Client: The target is Translin from Archaeoglobus: MRIEDCRVRLEELERAREELLKLSRELRILASKAIVAIHEDKFELADENIMKGAEIIARLREFQRFPEIFSITLEPMQEFAEAIFFEKAVKGDFDFSMDFEISHSAFITGLADAIGELRRFALSKMISNELEKAEEILGIMERIYSELLSFASFPDKLVPNLRQKLDVARAGIERTKSDLLTAKLYASLDRNR

The starting minibinder is: GEEEIEEMMAKALEMIENGEDKDDVFNPMLATRRAVRRSGSKKLDKQWKPLYRKYVKFLAENP

In silico complex, binder last:
Amino acid sequence: MRIEDCRVRLEELERAREELLKLSRELRILASKAIVAIHEDKFELADENIMKGAEIIARLREFQRFPEIFSITLEPMQEFAEAIFFEKAVKGDFDFSMDFEISHSAFITGLADAIGELRRFALSKMISNELEKAEEILGIMERIYSELLSFASFPDKLVPNLRQKLDVARAGIERTKSDLLTAKLYASLDRNR
Amino acid sequence: GEEEIEEMMAKALEMIENGEDKDDVFNPMLATRRAVRRSGSKKLDKQWKPLYRKYVKFLAENP
């Protein structure tokens, strides 16, 4: 290895990094749009954004040969996984799998983050008096949490912030239980009038 | 009365527009929806729907 070999590689990494940042920004936008669409019950629009995001994922995988910068993709992949798992959960699909590969940590941490989106979805259903749906979502939140508990034993460097994300998820689950009881109480009182 | 319920809707909307904590907006929204339903008012029900749509969008927004 010579000094000039370092210059050539670093110039290549600089160009690759610029493209990774661009693709990562695009993926985050698509994930955000999918999540919004899911909350609005616009599943065709959500699916369209997810399909576009899958194309970005395929392009991101080509950058695995640049391990020095590949970590740029972890948060975007996590957010995209969150959108996918959020939609699956809302549709009652408990097979949290996908047809393409992302970083394993992003898969797990994205699934953990989906619990937060599920809480928000359940809140909207409680307000619209869809209490059976809200209770179904709460059950899904608990199932996901239970499946992820054993992953908390992995070192933080391998699965970043998972323990913190699960603590947040646990608090969200308990708050959702309380909110659902309040909503059910009001529904019961209104029926008895 | 009807004016009181309209004031409840205005307060919930203000909390949403000010970007208050999503967890703090839930109880005002729940109480407002309950008051609208108990009123039996078609006018208030029509006013409720756009507020609910704004609430859903608010929940969908990142923090």

Consultant: Every structure and every change in binding here is computed, not measured.

Client: What does R38K do, in the binder's second helix?

Consultant: Predicted binding is essentially unchanged, so the starting design remains the current lead. Lysine keeps arginine's salt bridge to target D190, but no longer lies against it or the positively charged R193. Either positive side chain seems adequate here.

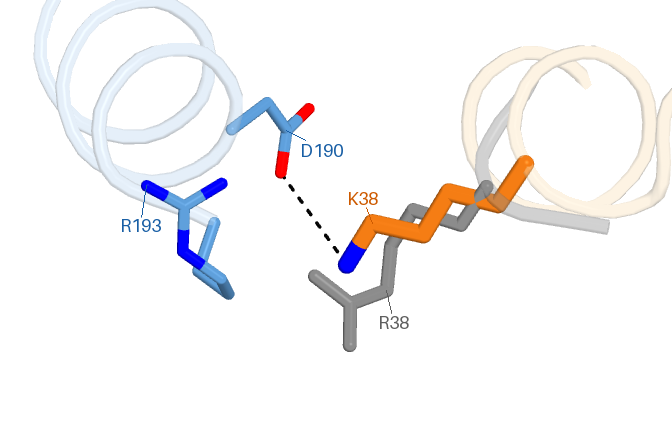
R38K beside target D190 and R193, with the old side chain gray, the new one orange and target residues blue. The close-ups each come from a single predicted structure, whose polar contacts are dashed; a bond that most other predictions lack is treated as absent in the text.

Client: And F26L/M29F/L59M/E61F, across helices two and three?

Consultant: The calculation strongly disfavors it. Binder F26 rests against target L123, M126, I127 and D179, and the smaller leucine loses M126. F29 still meets I127, but M59 loses S124, and F61 gives up a backbone hydrogen bond to R120. Poorer surface filling may be responsible, though no single replacement can be blamed.

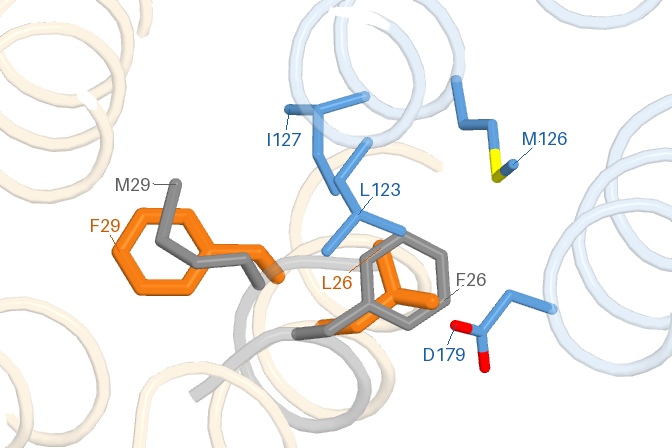
F26L and M29F with target L123, M126, I127 and D179.

Client: What about L59F alone?

Consultant: Predicted binding is reduced. Leucine nestles against target R120, L123 and S124, whereas phenylalanine reaches only R120. Binder L30 also loses target I127 and T182, suggesting that the rigid ring disturbs the fit beyond its own site.

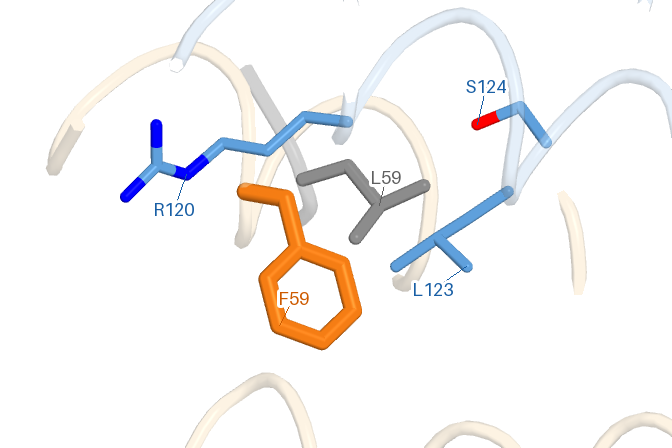
L59F with target R120, L123 and S124.

Client: How does R37T/V56I/K57M/E61I fare?

Consultant: It comes out far behind in the prediction. T37 loses the salt bridge to target D190, and I61 the hydrogen bond to R120. In helix three, I56 trades target E40 for S124, while M57 settles against V36 and E40. The added packing may not repay the lost polar contacts.

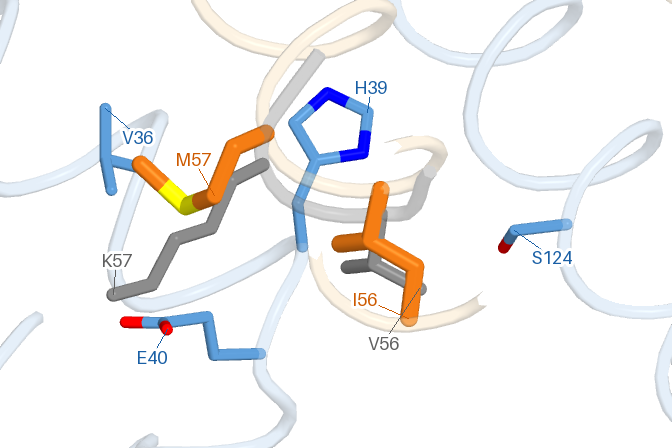
V56I and K57M with target V36, H39, E40 and S124.

Client: What happens with R33M, in helix two?

Consultant: Predicted binding is greatly improved, and this becomes the current lead. Arginine only grazes target I127, while methionine sits against both I127 and N129. A flexible, uncharged chain probably suits that hydrophobic isoleucine better. Neighboring binder R34 gains a hydrogen bond to N129 and contact with A187, although binder E61 loses its bond to R120.

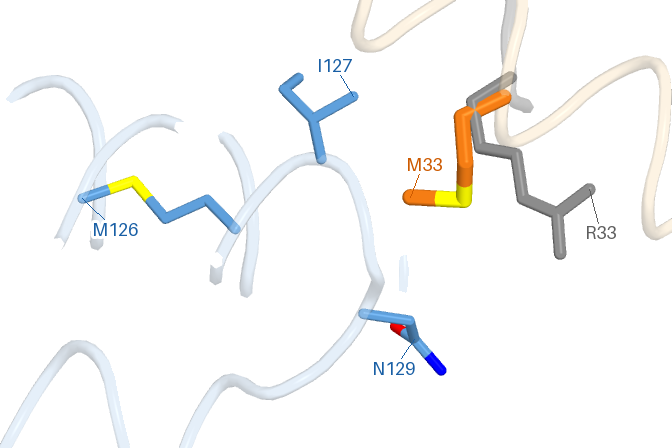
R33M with target M126, I127 and N129.

Client: Building on that, D23W/F26G/M33F/A60S?

Consultant: It falls far behind, and the prediction cannot place the binder reliably, so its contacts are unknown. The replacements remove D23's salt bridges to target R119 and R175 and F26's ring, while altering the residues facing I127, V36 and H39. Glycine may also weaken helix two.

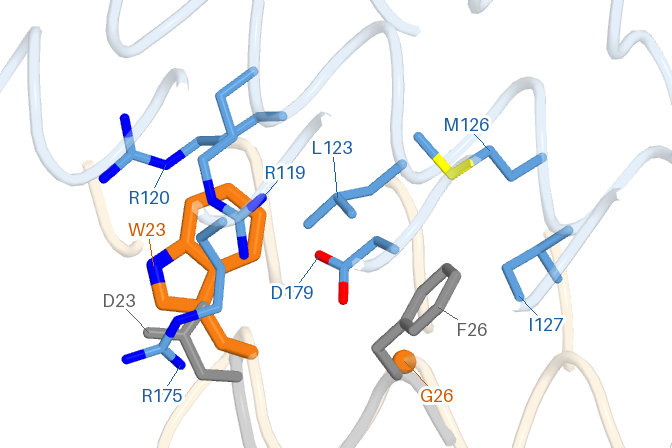
D23W and F26G laid onto the earlier design's pose, with target R119, R120, L123, M126, I127, R175 and D179.

Client: What of N27L/R34H/R37K/K57R?

Consultant: The calculation favors it, and all four carry into the current lead. H34 keeps target Y186 and A187, gives up N129, and replaces a salt bridge to D190 with a hydrogen bond and close packing. R57 forms a salt bridge with target E40, which lysine hardly reached, and touches V36. L27 and K37 only brush the target, so H34 and R57 are plausible contributors, though neither is isolated.

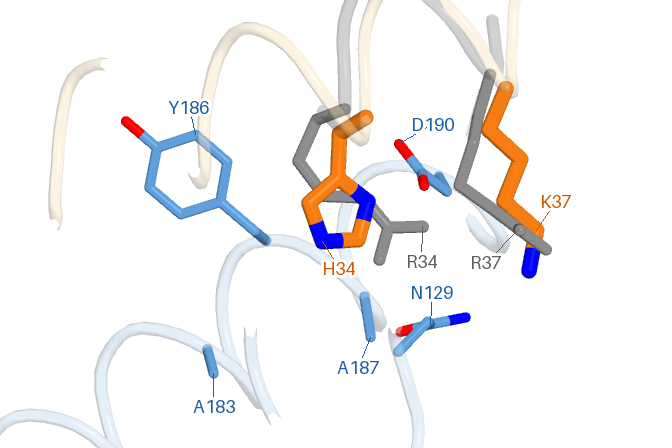
R34H and R37K with target N129, A183, Y186, A187 and D190.

Client: And D23W/K37S/Y55V/L59Y?

Consultant: Predicted binding drops sharply. W23 lies against target R119, R120 and L123, but cannot reproduce aspartate's salt bridges to R119 and R175. V55 scarcely reaches I127, and S37 remains peripheral. Y59 moves to I127, abandoning leucine's site and its backbone hydrogen bond to R120. Both charge pairing and fit appear to suffer.

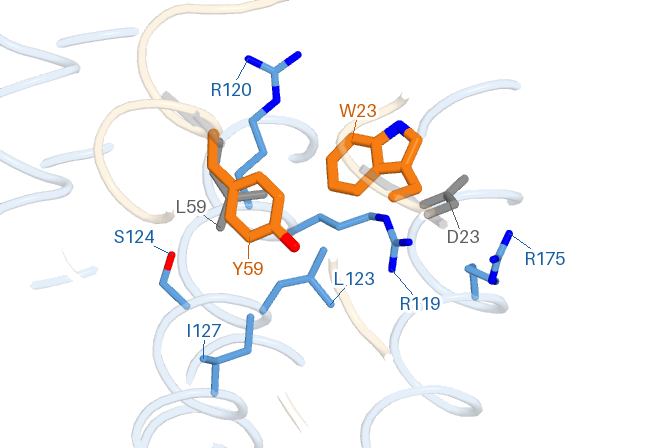
L59Y and D23W with target R119, R120, L123, S124, I127 and R175.

Client: How about L13K/H34R/R38K/R57K?

Consultant: It is heavily disfavored, with no trustworthy binding arrangement predicted. The replacements alter the binder's partners for target D190 and E40, yet R34, K38 and K57 were all tolerated earlier. L13, in helix one, has no lasting target contact, so a charge there might upset the binder's own fold. The contacts cannot settle this.

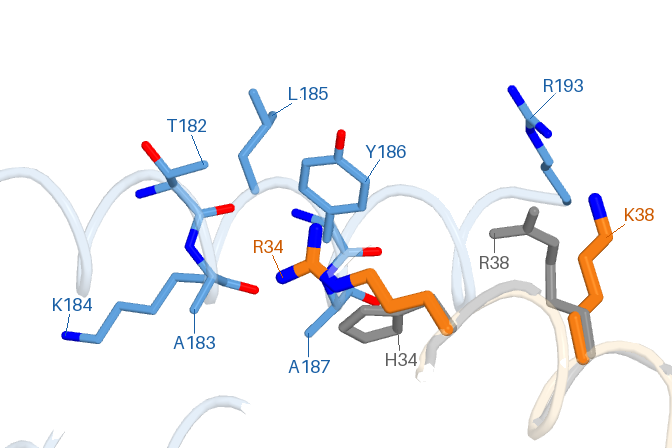
H34R and R38K laid onto the earlier design's pose, with target T182, A183, K184, L185, Y186, A187 and R193.

Client: What does K22R/M33L/R57Y/L59A give?

Consultant: A large reduction in predicted binding. L33 retains target I127 and N129, and R22 still puts a positive charge near R120. Y57 loses the E40 salt bridge, and A59 looks too short to fill leucine's place against R120, L123 and S124. Those losses are the likelier causes.

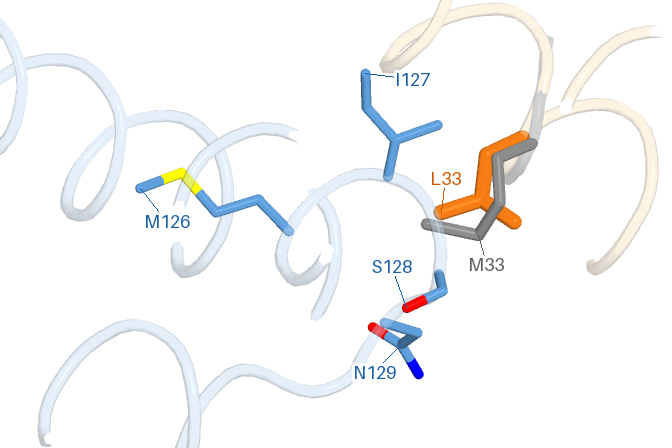
M33L with target M126, I127, S128 and N129.

Client: Does L59F behave differently in the current lead?

Consultant: No, it again comes out behind in the prediction. The ring only skims target R120, losing the backbone hydrogen bond along with L123 and S124. Binder L30 again leaves I127. Leucine's shape seems to matter, beyond its hydrophobicity.

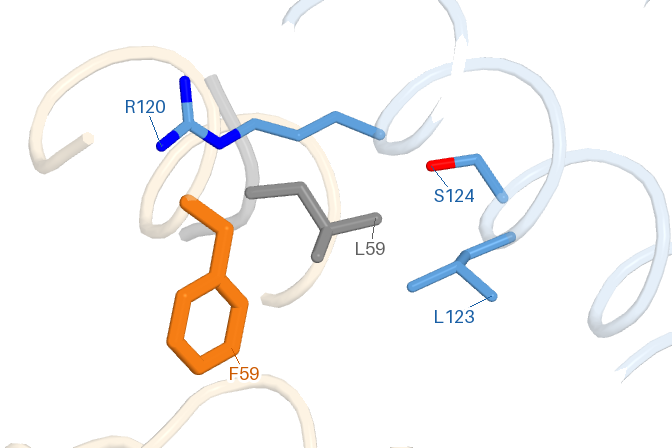
L59F with target R120, L123 and S124.

Client: And K22M/Y52F/Y55S/A60S?

Consultant: The calculation puts it far behind. M22 removes a positive charge near target R119 and R120, and S60 keeps V36 and H39. In helix three, however, F52 lacks the hydroxyl that bonds to the backbone of target S124, and S55 loses I127. Binder L59 also loosens its hold. Weakening both tyrosine sites plausibly outweighs any relief from repulsion.

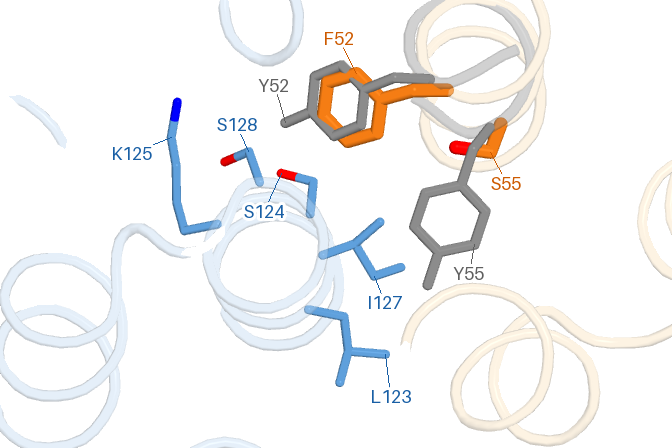
Y52F and Y55S with target L123, S124, K125, I127 and S128.

Client: What about K22I/W48F/E61L/N62S?

Consultant: Predicted binding is improved, making this the current lead. I22 keeps contact with target R120 without a positive charge beside it and R119. F48 preserves contact with I127, and L61 stays marginal. In the binder's tail, S62 retains a backbone hydrogen bond to R120 and P63 gains one. Reduced repulsion may help, but the gain belongs to the group.

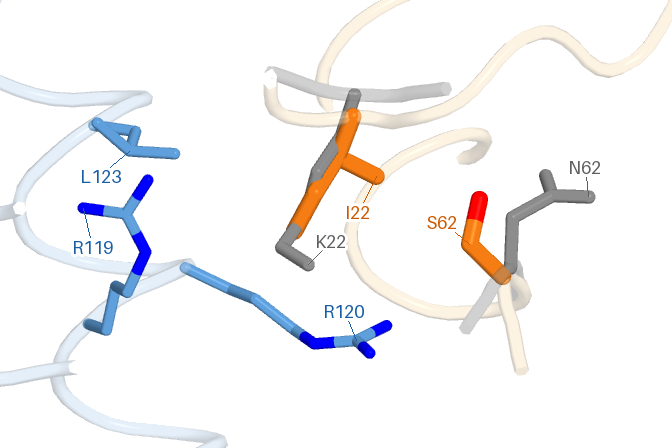
K22I and N62S with target R119, R120 and L123.

Client: What if that isoleucine is shortened, with I22V?

Consultant: The prediction shows no real change, and I22 stays. Valine makes only glancing contact with target R120 and L123, suggesting that snug packing here matters little.

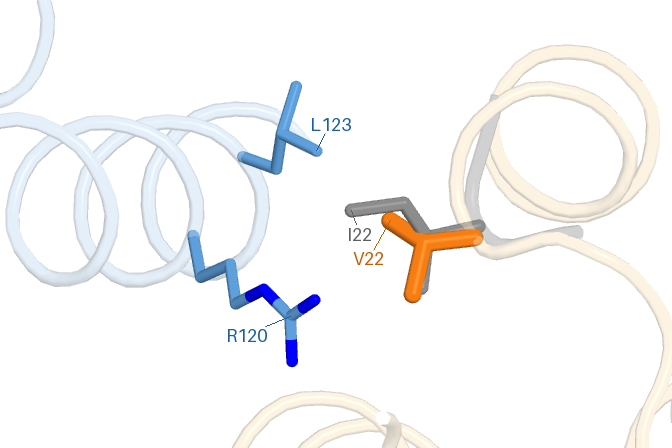
I22V with target R120 and L123.

Client: How does M29L/R38K/L59I/S62E do?

Consultant: It is disfavored by the calculation. L29 keeps target I127, and E62 keeps the backbone bond to R120. But K38 loses the D190 salt bridge this time, and I59, branched nearer the backbone, retains R120 while losing L123 and S124. Either loss could contribute.

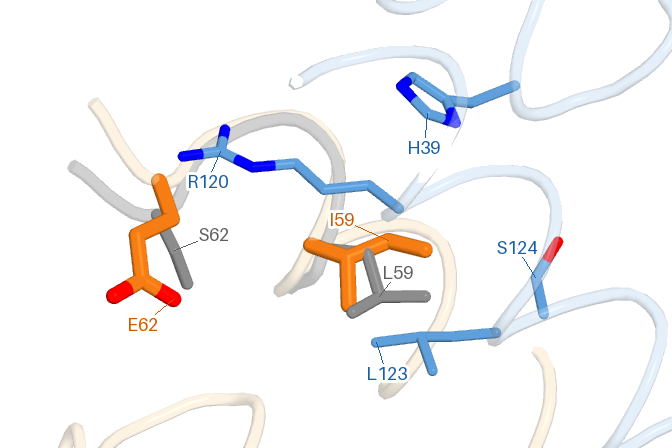
L59I and S62E with target H39, R120, L123 and S124.

Client: Which design is best overall?

Consultant: The one combining R33M, N27L/R34H/R37K/K57R and K22I/W48F/E61L/N62S. Its modelled interface is confident, and its predicted binding is far better than the starting design's.

Its sequence is: GEEEIEEMMAKALEMIENGEDIDDVFLPMLATMHAVKRSGSKKLDKQFKPLYRKYVRFLALSP

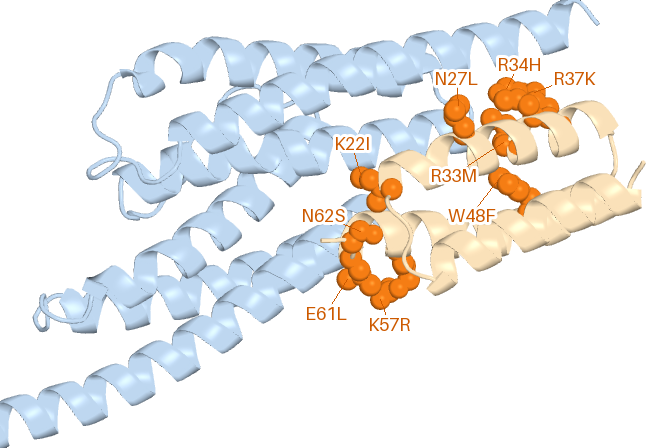
The final complex, with the target pale blue, the binder pale orange and side chains that differ from the start as orange spheres.

Client: So what does this target want from a binder?

Consultant: The predictions favor hydrophobic cover around target L123 and I127, supplied by binder F26, M29, L30, M33, F48, Y52 and Y55. Methionine over arginine at binder position 33 is the clearest single gain. At 59 they favor leucine: phenylalanine falls behind alone, and every combination replacing it falls behind too.

Around that patch, the favored designs pair binder D23 with target R119 and R175, R57 with E40, and H34 and R38 with D190. They keep Y52's hydroxyl for the S124 backbone, an uncharged residue at 22, and backbone hydrogen bonds to R120.

The predictions argue against an aromatic ring at binder position 59. Less certainly, since these replacements come only in groups, they discourage shrinking F26 or Y55, removing D23's charge, or putting a charge at L13.